# Substitutions at the interface of a minibinder with an Ensifer monooxygenase

The target is the antibiotic biosynthesis monooxygenase from Ensifer.

Target sequence: MTAYNCVRFRVRPGQEERFEQLFRSAGRDFEGLRKMALSKSADGSYFSIAEWESLEAIAAARPMMKANLDTFRDTLLELSQDLGVTDPISGEAIFEMAR

Starting minibinder sequence: SYEELQRRLDELQDQQDYVQQEIQGVRRFLAAKASGGDVAKVPDDVAPPSPELAALRGGSDEELEQALARLRRQNAELRAAKDEVRRQMAALQ

Here is the predicted structure of the unmutated complex.
């Protein structure tokens, strides 16, 4: 069943271009990944969103996503003591529509 | 050596990532219970989940709160250990 994984980031002031370059260059040949994007909001916060074949595919890819995080970790601010530098959320699609 | 300290810092970062992932898992179980949601449907972040987190999925509020408190203490200890390694690295400059 189609699933989504979203990750929120806060980027250290002045590190935005470096973060974006490293994020863009990270390898994403993950089994079950269909599509992904990185978005920057008007307030300067960032989030990624990815469509996957299943929740299981997301969970299986987590170690490789951790390896990607390590390449750009030093461009990020901690979100809270509990979260560290990323705030992921995942779920199965309960409604889909394509135009 | 500086290289040994860097390897230790990387190791502590990996341990902290693990503990923070566990904290988030326990918080999601508590949130699902508080909202009347189904804890059984909370997705695993990693496959397979740690044995400890898997066991907590059926835990009582007290067991989950105790686990959360323990994990937060571990996280604080790892933060302090990272700070100590950074101080030692700075002393080598």
């Amino acid at each position: 069943m189609t699933a989504y994984n979203c990750v929120r980031f806060r980027v250290r002031p002045g590190q935005e271009e470096r973060f974006e370059q490293l994020f863009r260059s990270a390898g994403r040949d993950f089994e079950g990944l269909r599509k992904m994007a990185l978005s920057k909001s008007a307030d300067g916060s960032y989030f990624s969103i990815a469509e996957w074949e299943s929740l299981e595919a997301i969970a299986a890819a987590r170690p490789m996503m951790k390896a990607n995080l390590d390449t750009f970790r030093d461009t990020l601010l901690e979100l809270s003591q509990d979260l560290g530098v990323t705030d992921p959320i995942s779920g199965e699609a309960i409604f889909e529509m394509a135009r | 050596s500086y290289e040994e300290l860097q390897r230790r810092l990387d190791e502590l970062q990996d341990q902290q990532d693990y503990v923070q992932q566990e904290i988030q898992g326990v918080r999601r179980f508590l949130a699902a219970k508080a909202s009347g949601g189904d804890v059984a449907k909370v997705p695993d972040d990693v496959a397979p989940p740690s044995p400890e987190l898997a066991a907590l999925r059926g835990g009582s509020d007290e067991e989950l709160e105790q686990a959360l408190a323990r994990l937060r203490r571990q996280n604080a200890e790892l933060r302090a250990a990272k700070d100590e390694v950074r101080r030692q690295m700075a002393a080598l400059q």

All structures and outcomes described here are computational predictions, and none has been confirmed by experiment.

## Helices 1 and 3 at the target's E78–G84 loop

The first design changes Q to R at position 20 and Q to A at position 21, both in binder helix 1. Predicted binding is improved. R20 retains the glutamine's hydrogen bond to the backbone of target Q81, adds a salt bridge to target E78, and lies against target D82 and G84. Binder Q21 only grazes target R62, and alanine has no lasting contact. Nearby, binder Q24 gains a hydrogen bond to the backbone of target D82. A long cation suits this acidic loop, although the two substitutions are not tested separately. Both are carried into the working design.

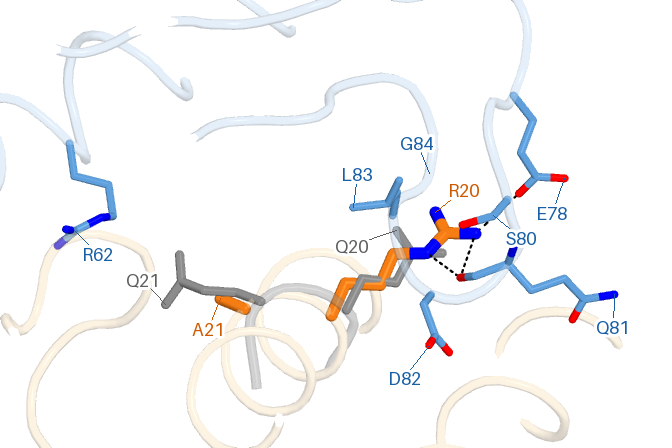
Q to R at position 20 and Q to A at position 21, with old side chains gray, new ones orange, and target residues, including E78, Q81 and D82, blue. Here and below, any dashes link polar atoms that lie close in one sampled model; the description keeps to bonds found in a majority of the models.

The next design combines I to L at position 23 in helix 1 with N to H at position 75 in helix 3. Computed binding goes down sharply. In the working design, I23 rests on target D82 and N75 hydrogen-bonds to the backbone of target Q81. The new side chains may fit poorly here, but the binder cannot be placed reliably enough to tell.

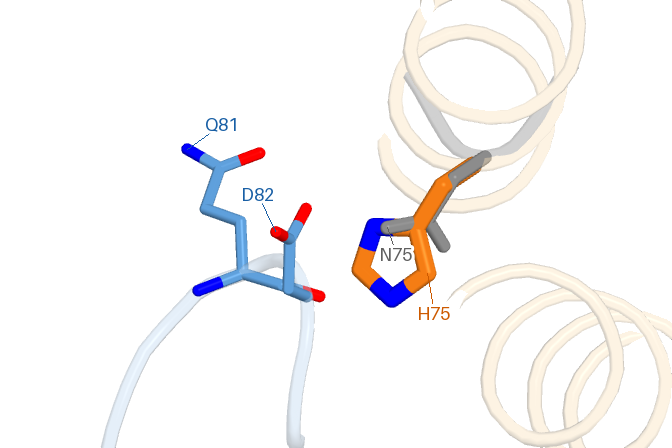
N to H at position 75 beside target Q81 and D82, with the variant overlaid on the earlier pose.

## The binder loop near target R62

Changing D to E at position 45 and V to Q at position 46, in the loop after helix 1, is expected to reduce affinity greatly. Binder D45 hydrogen-bonds to target S90 and, through its backbone, to target R62, while binder V46 brushes target R62 and P88. The variant has no dependable binding geometry, so its contacts cannot explain the loss.

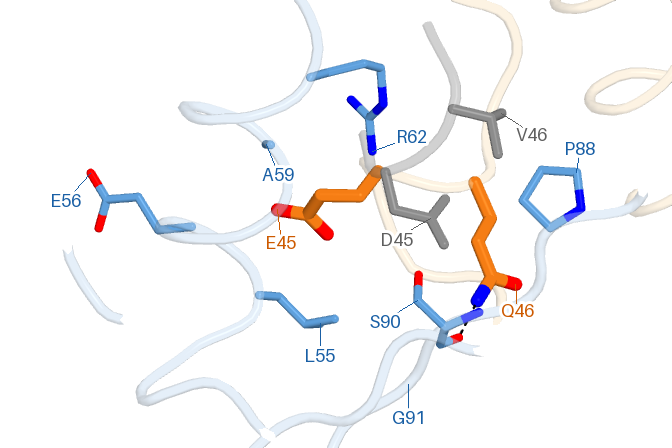
D to E at position 45 and V to Q at position 46, near target R62, P88 and S90.

Pairing D to E at position 45 with V to I at position 46 leaves predicted binding essentially unchanged. E45 keeps the backbone hydrogen bond to target R62 but loses target S90, and I46 makes no persistent contact. The S90 bond thus appears dispensable, and the preceding loss probably involves glutamine at position 46. The working design stays as it is.

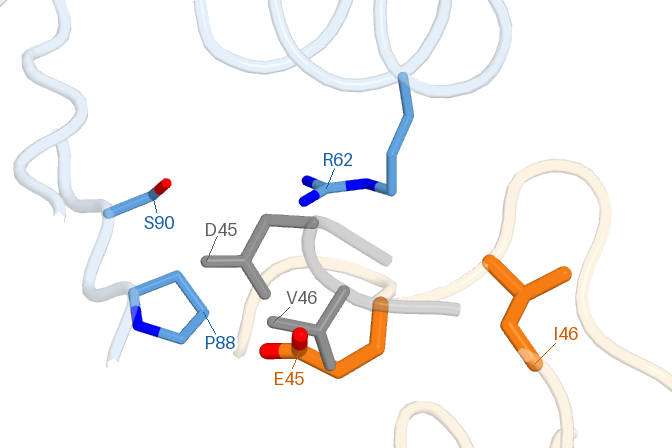
D to E at position 45 and V to I at position 46, with target R62, P88 and S90.

A design with V to N at position 46 and R to V at position 72 is expected to be a much weaker binder. N46 remains peripheral, whereas valine in helix 3 cannot replace the salt bridge from binder R72 to target D82. Binder I23 and Q24 also lose their contacts with D82. Loosening around this aspartate may outweigh a new salt bridge between binder D45 and target R62.

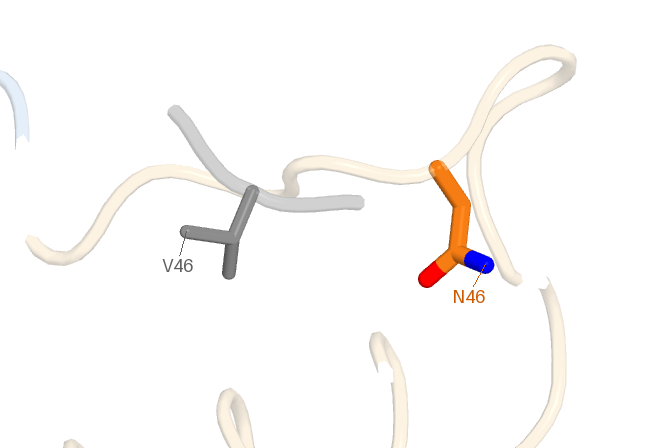
V to N at position 46, with the old binder overlaid on the new pose and no target residue near enough to draw.

## The helical face from target K66 to L83

Substituting Q to M at position 24 and R to H at position 79 is expected to enhance affinity. In helix 1, M24 gives up the hydrogen bond to the backbone of target D82 but stays against target L83, a natural partner for a flexible, nonpolar side chain. In helix 3, H79 loses the arginine's salt bridge to target E78 and its contact with target Q81, and only skims E78. That bridge may be expendable because binder R20 also pairs with E78. Both substitutions enter the working design, their individual shares unresolved.

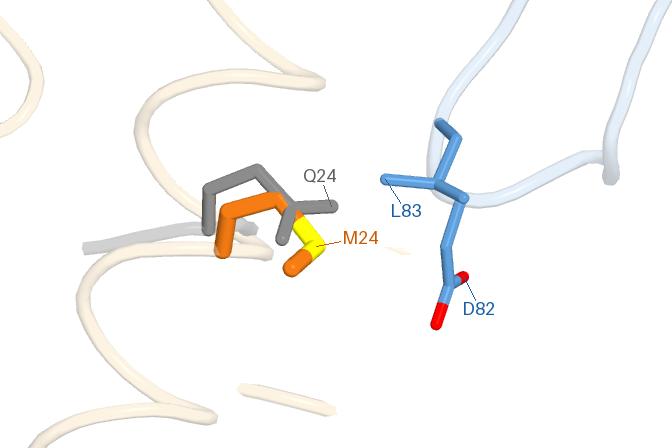
Q to M at position 24, next to target D82 and L83.

With D to E at position 17 and R to L at position 20, computed binding falls steeply. Binder D17, in helix 1, forms salt bridges with target K66 and R73, and R20 engages the target's acidic loop. Glutamate lengthens the reach of the acid, and leucine offers neither charge nor a side-chain hydrogen bond. Either could matter, but the variant's placement is uncertain.

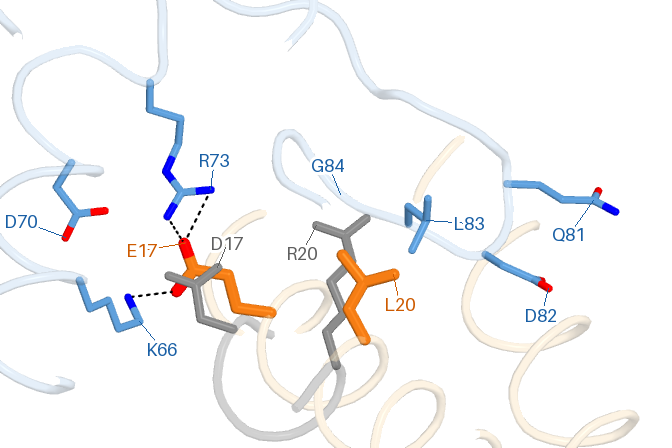
D to E at position 17 and R to L at position 20, with target K66, R73, Q81 and D82.

Also in helix 1, Q to F at position 13 together with R to K at position 27 greatly reduces predicted binding. Q13 lies against target R73, and R27 forms a salt bridge with target D82. No trustworthy complex emerges. Phenylalanine may be too bulky, or lysine may lack the reach and broad hydrogen-bonding edge of arginine.

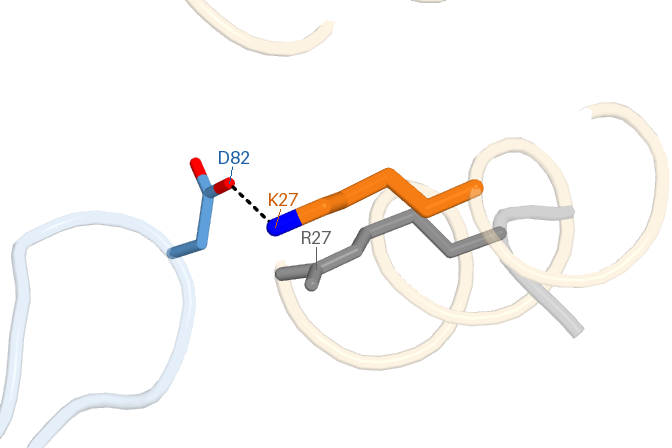
R to K at position 27, beside target D82.

The combination of R to K at position 20 and R to L at position 27 is expected to give a far weaker binder. Leucine removes the charge that pairs binder R27 with target D82, while lysine may not reproduce the way R20 spans target E78 and Q81. These are chemical inferences, since the variant finds no well-defined position on the target.

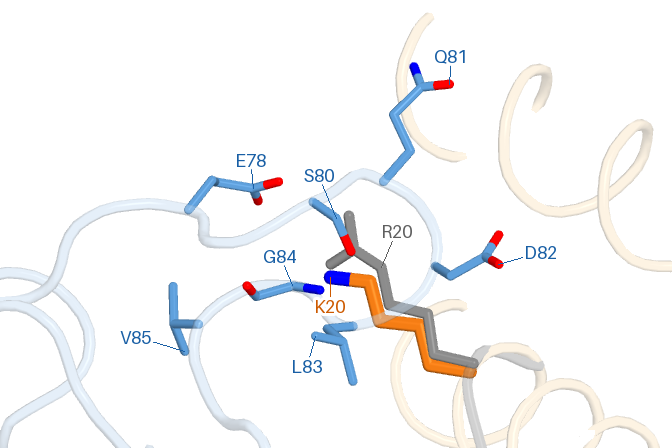
R to K at position 20 near target E78, Q81 and D82, with the variant superposed on the earlier pose.

After D to Y at position 14 and R to Y at position 20, predicted binding is strongly reduced. Y14 loses the aspartate's salt bridge to target K66 and finds no stable partner. Y20 lies along target D82, L83 and G84 without the arginine's bonds to target E78 and Q81. Aromatic packing seems a poor exchange for these polar interactions.

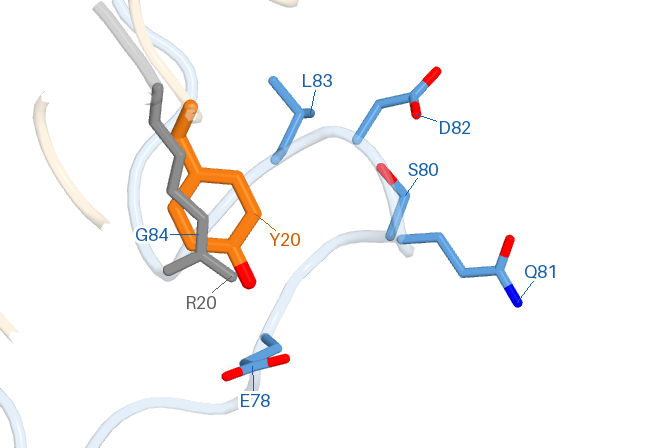
R to Y at position 20, among target E78, Q81, D82, L83 and G84.

Another design makes the substitutions R to Q at position 20 and M to R at position 24. Computed binding goes down. Q20 keeps the hydrogen bond to the backbone of target Q81 but loses the salt bridge to target E78, while R24 touches target L83 and P88 without forming an ion pair. A positive charge moved one helical turn apparently does not do the same job.

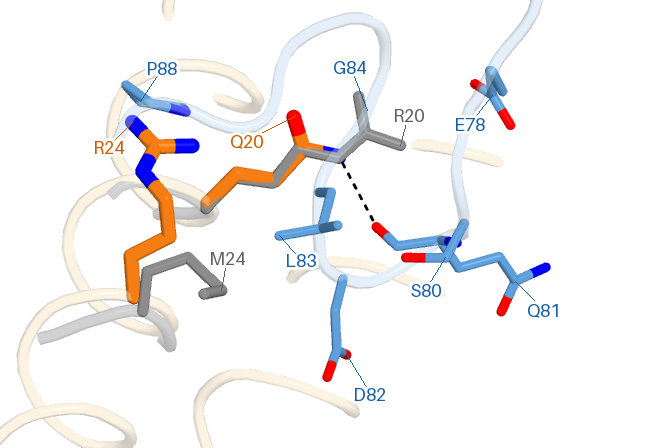
R to Q at position 20 and M to R at position 24, with target E78, Q81, L83 and P88.

Introducing R to M at position 20 and A to F at position 47 is expected to reduce affinity substantially. Like tyrosine, M20 covers target D82, L83 and G84 but forfeits the polar bonds. In the binder loop, F47 meets target R62 and P63, whereas alanine rests on target A59. The added nonpolar surface does not appear to compensate.

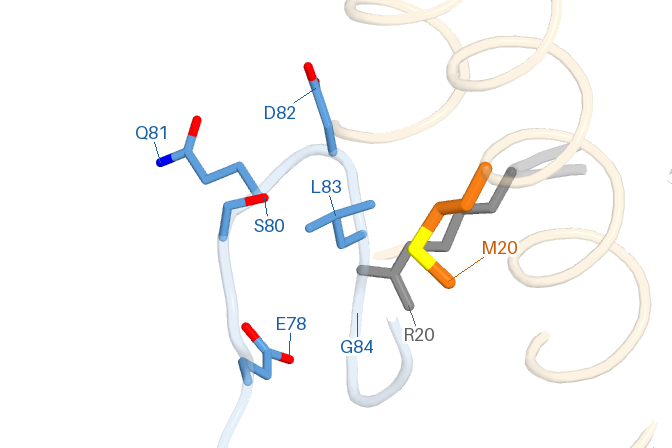
R to M at position 20, alongside target E78, Q81, D82, L83 and G84.

For Q to D at position 13 with R to K at position 20, computed binding drops markedly. Aspartate might in principle pair with target R73, which binder Q13 touches, but the complex is too uncertain to show new contacts. Both designs containing K20 fare poorly, which suggests, without isolating the effect, that charge alone is insufficient there.

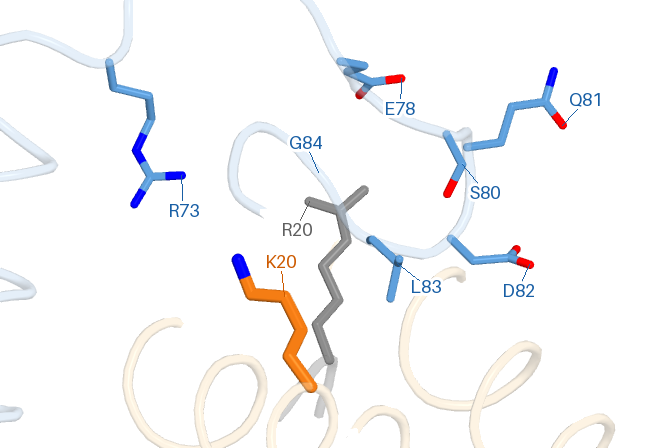
R to K at position 20, shown with target R73, E78, Q81 and D82.

Replacing I with Y at position 23 and R with N at position 72 lowers predicted binding severely. Both original binder residues contact target D82, I23 by packing and R72 by a salt bridge. Tyrosine could crowd the site, and asparagine is short and neutral, although no reliable structure is available to check either idea.

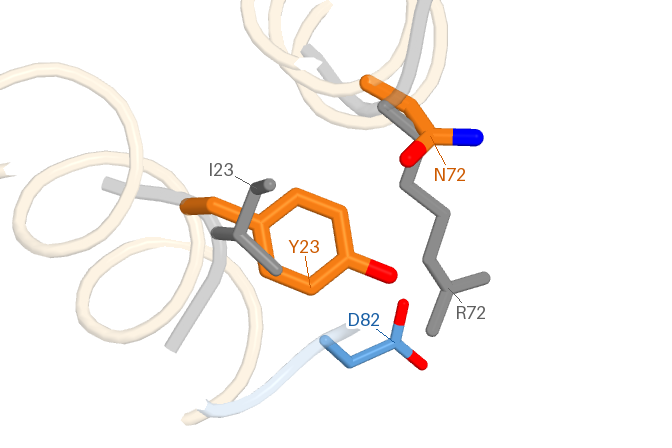
I to Y at position 23 and R to N at position 72, around target D82.

The design carrying D to W at position 17 and R to T at position 72 is expected to bind much more weakly. The binder sits differently on the target. W17 lies against target R62 and K66 without the aspartate's salt bridges, and T72 no longer reaches target D82. Losing charge pairs on separate helices plausibly accounts for the shift.

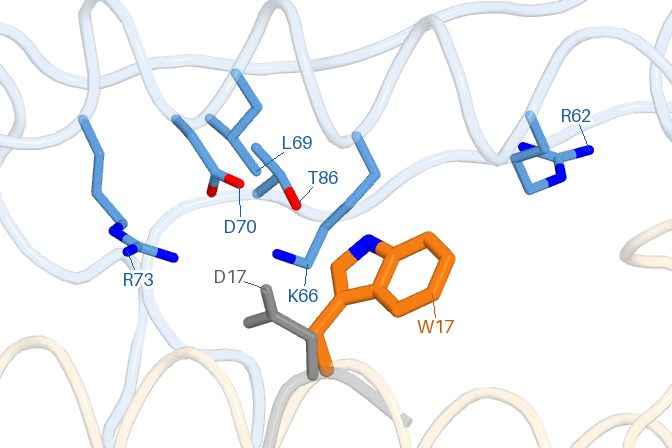
D to W at position 17, near target R62, K66, D70 and R73.

With D to G at position 17 and R to E at position 20, predicted binding is greatly reduced. Glycine removes the acid that pairs with target K66 and R73 and tends to destabilize helices. Glutamate would bring a negative charge toward target E78 and D82. Repulsion is plausible, but no convincing bound arrangement is predicted.

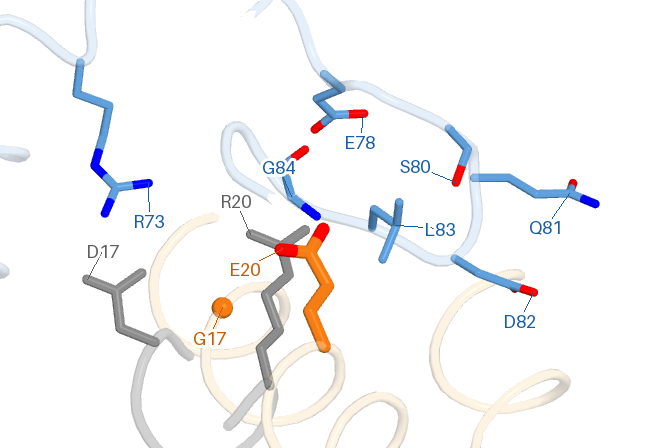
D to G at position 17 and R to E at position 20, with target R73, E78 and D82.

## Contacts with target R62, K66 and D82

In the binder loop, D to E at position 45 is now combined with V to S at position 46. Computed binding goes up. E45 settles against target R62, which D45 scarcely reaches in the working design, and S46 lightly touches R62 where valine has no stable contact. Binder A47 moves from target A59 to P63, and binder P43 leaves target L55. A small polar residue may help the loop resettle, but the earlier E45 designs lack M24 and H79, so serine's contribution is not isolated. Both substitutions join the working design.

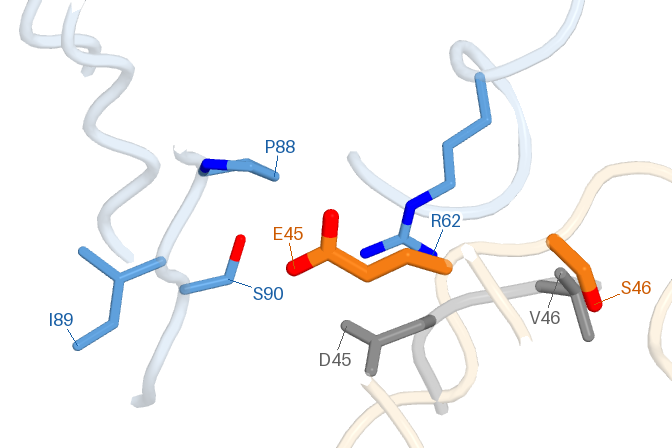
D to E at position 45 and V to S at position 46, beside target R62, P88, I89 and S90.

Making the substitutions D to E at position 17 and H to Y at position 79 is expected to reduce affinity sharply. E17 keeps the salt bridges to target K66 and R73 but no longer packs against K66, and binder D44 loses its backbone hydrogen bond to target R62. Y79, however, gains a hydrogen bond to target E78 and packing with target E78 and Q81. These mixed changes do not readily explain so large a loss.

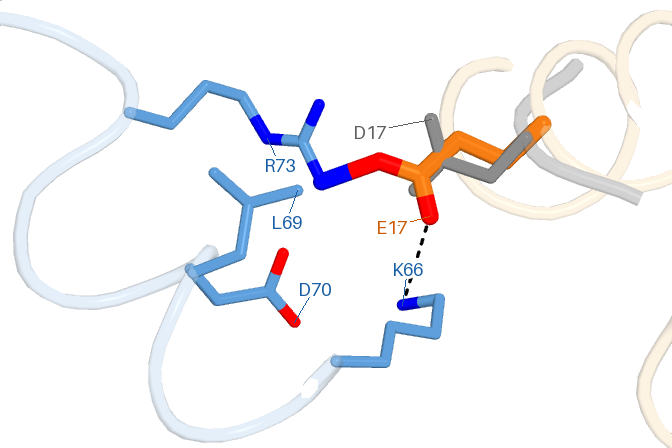
D to E at position 17, with target K66, L69, D70 and R73.

A design with I to V at position 23 and A to E at position 55 is expected to be a far weaker binder. V23 still touches target D82, and binder position 55, in helix 2, has no steady contact before or after. Elsewhere, binder R28 loses its hydrogen bond to the backbone of target P88, D44 its bond to target R62, and A47 its contact with target P63. The effect seems indirect, and its source is unclear.

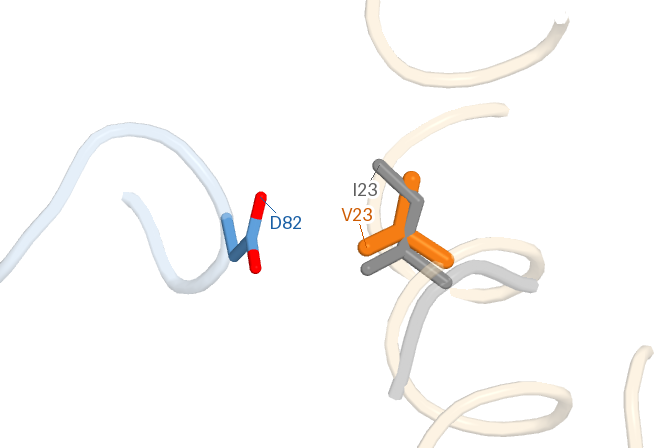
I to V at position 23, next to target D82.

## The interface as a whole

The best design overall carries Q to R at position 20, Q to A at position 21, Q to M at position 24, D to E at position 45, V to S at position 46 and R to H at position 79. Its predicted binding is greatly improved over the start, and its interface is modelled with confidence.

Final sequence: SYEELQRRLDELQDQQDYVRAEIMGVRRFLAAKASGGDVAKVPDESAPPSPELAALRGGSDEELEQALARLRRQNAELHAAKDEVRRQMAALQ

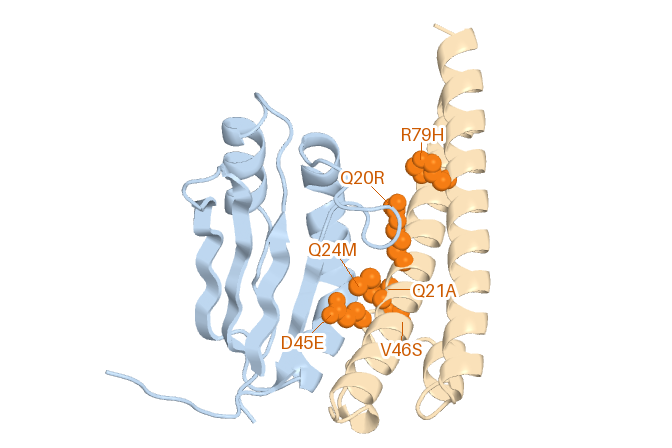
The final complex, with the target pale blue, the binder pale orange, and side chains that differ from the start as orange spheres.

The predictions favor a binder that surrounds the target's acidic E78–G84 loop with arginines. Binder R20 is the best supported, joining a salt bridge to target E78 with a hydrogen bond to the backbone of target Q81. Every design that replaces it has lower predicted binding, though always alongside another substitution. Binder R27 and R72 pair with target D82, with isoleucine at position 23 packed beside them. Methionine at position 24 suits target L83, while binder N75 and R28 bond to the target backbone at Q81 and P88.

Toward target K66 and R73, the preferred charge reverses, and the predictions favor keeping aspartates at binder positions 14 and 17, with glutamine at 13. Against target R62 and P63, they favor a binder loop with D44, E45, a small S46 and A47. Position 79 tolerates histidine, at least together with M24.

The predictions disfavor trading the charge pairs at binder positions 14, 17, 20, 27 and 72 for nonpolar or aromatic contact, and placing glutamine at position 46. They also advise caution with conservative changes, since designs with lysine at 20 or 27, glutamate at 17, or leucine or valine at 23 are all expected to bind much more weakly.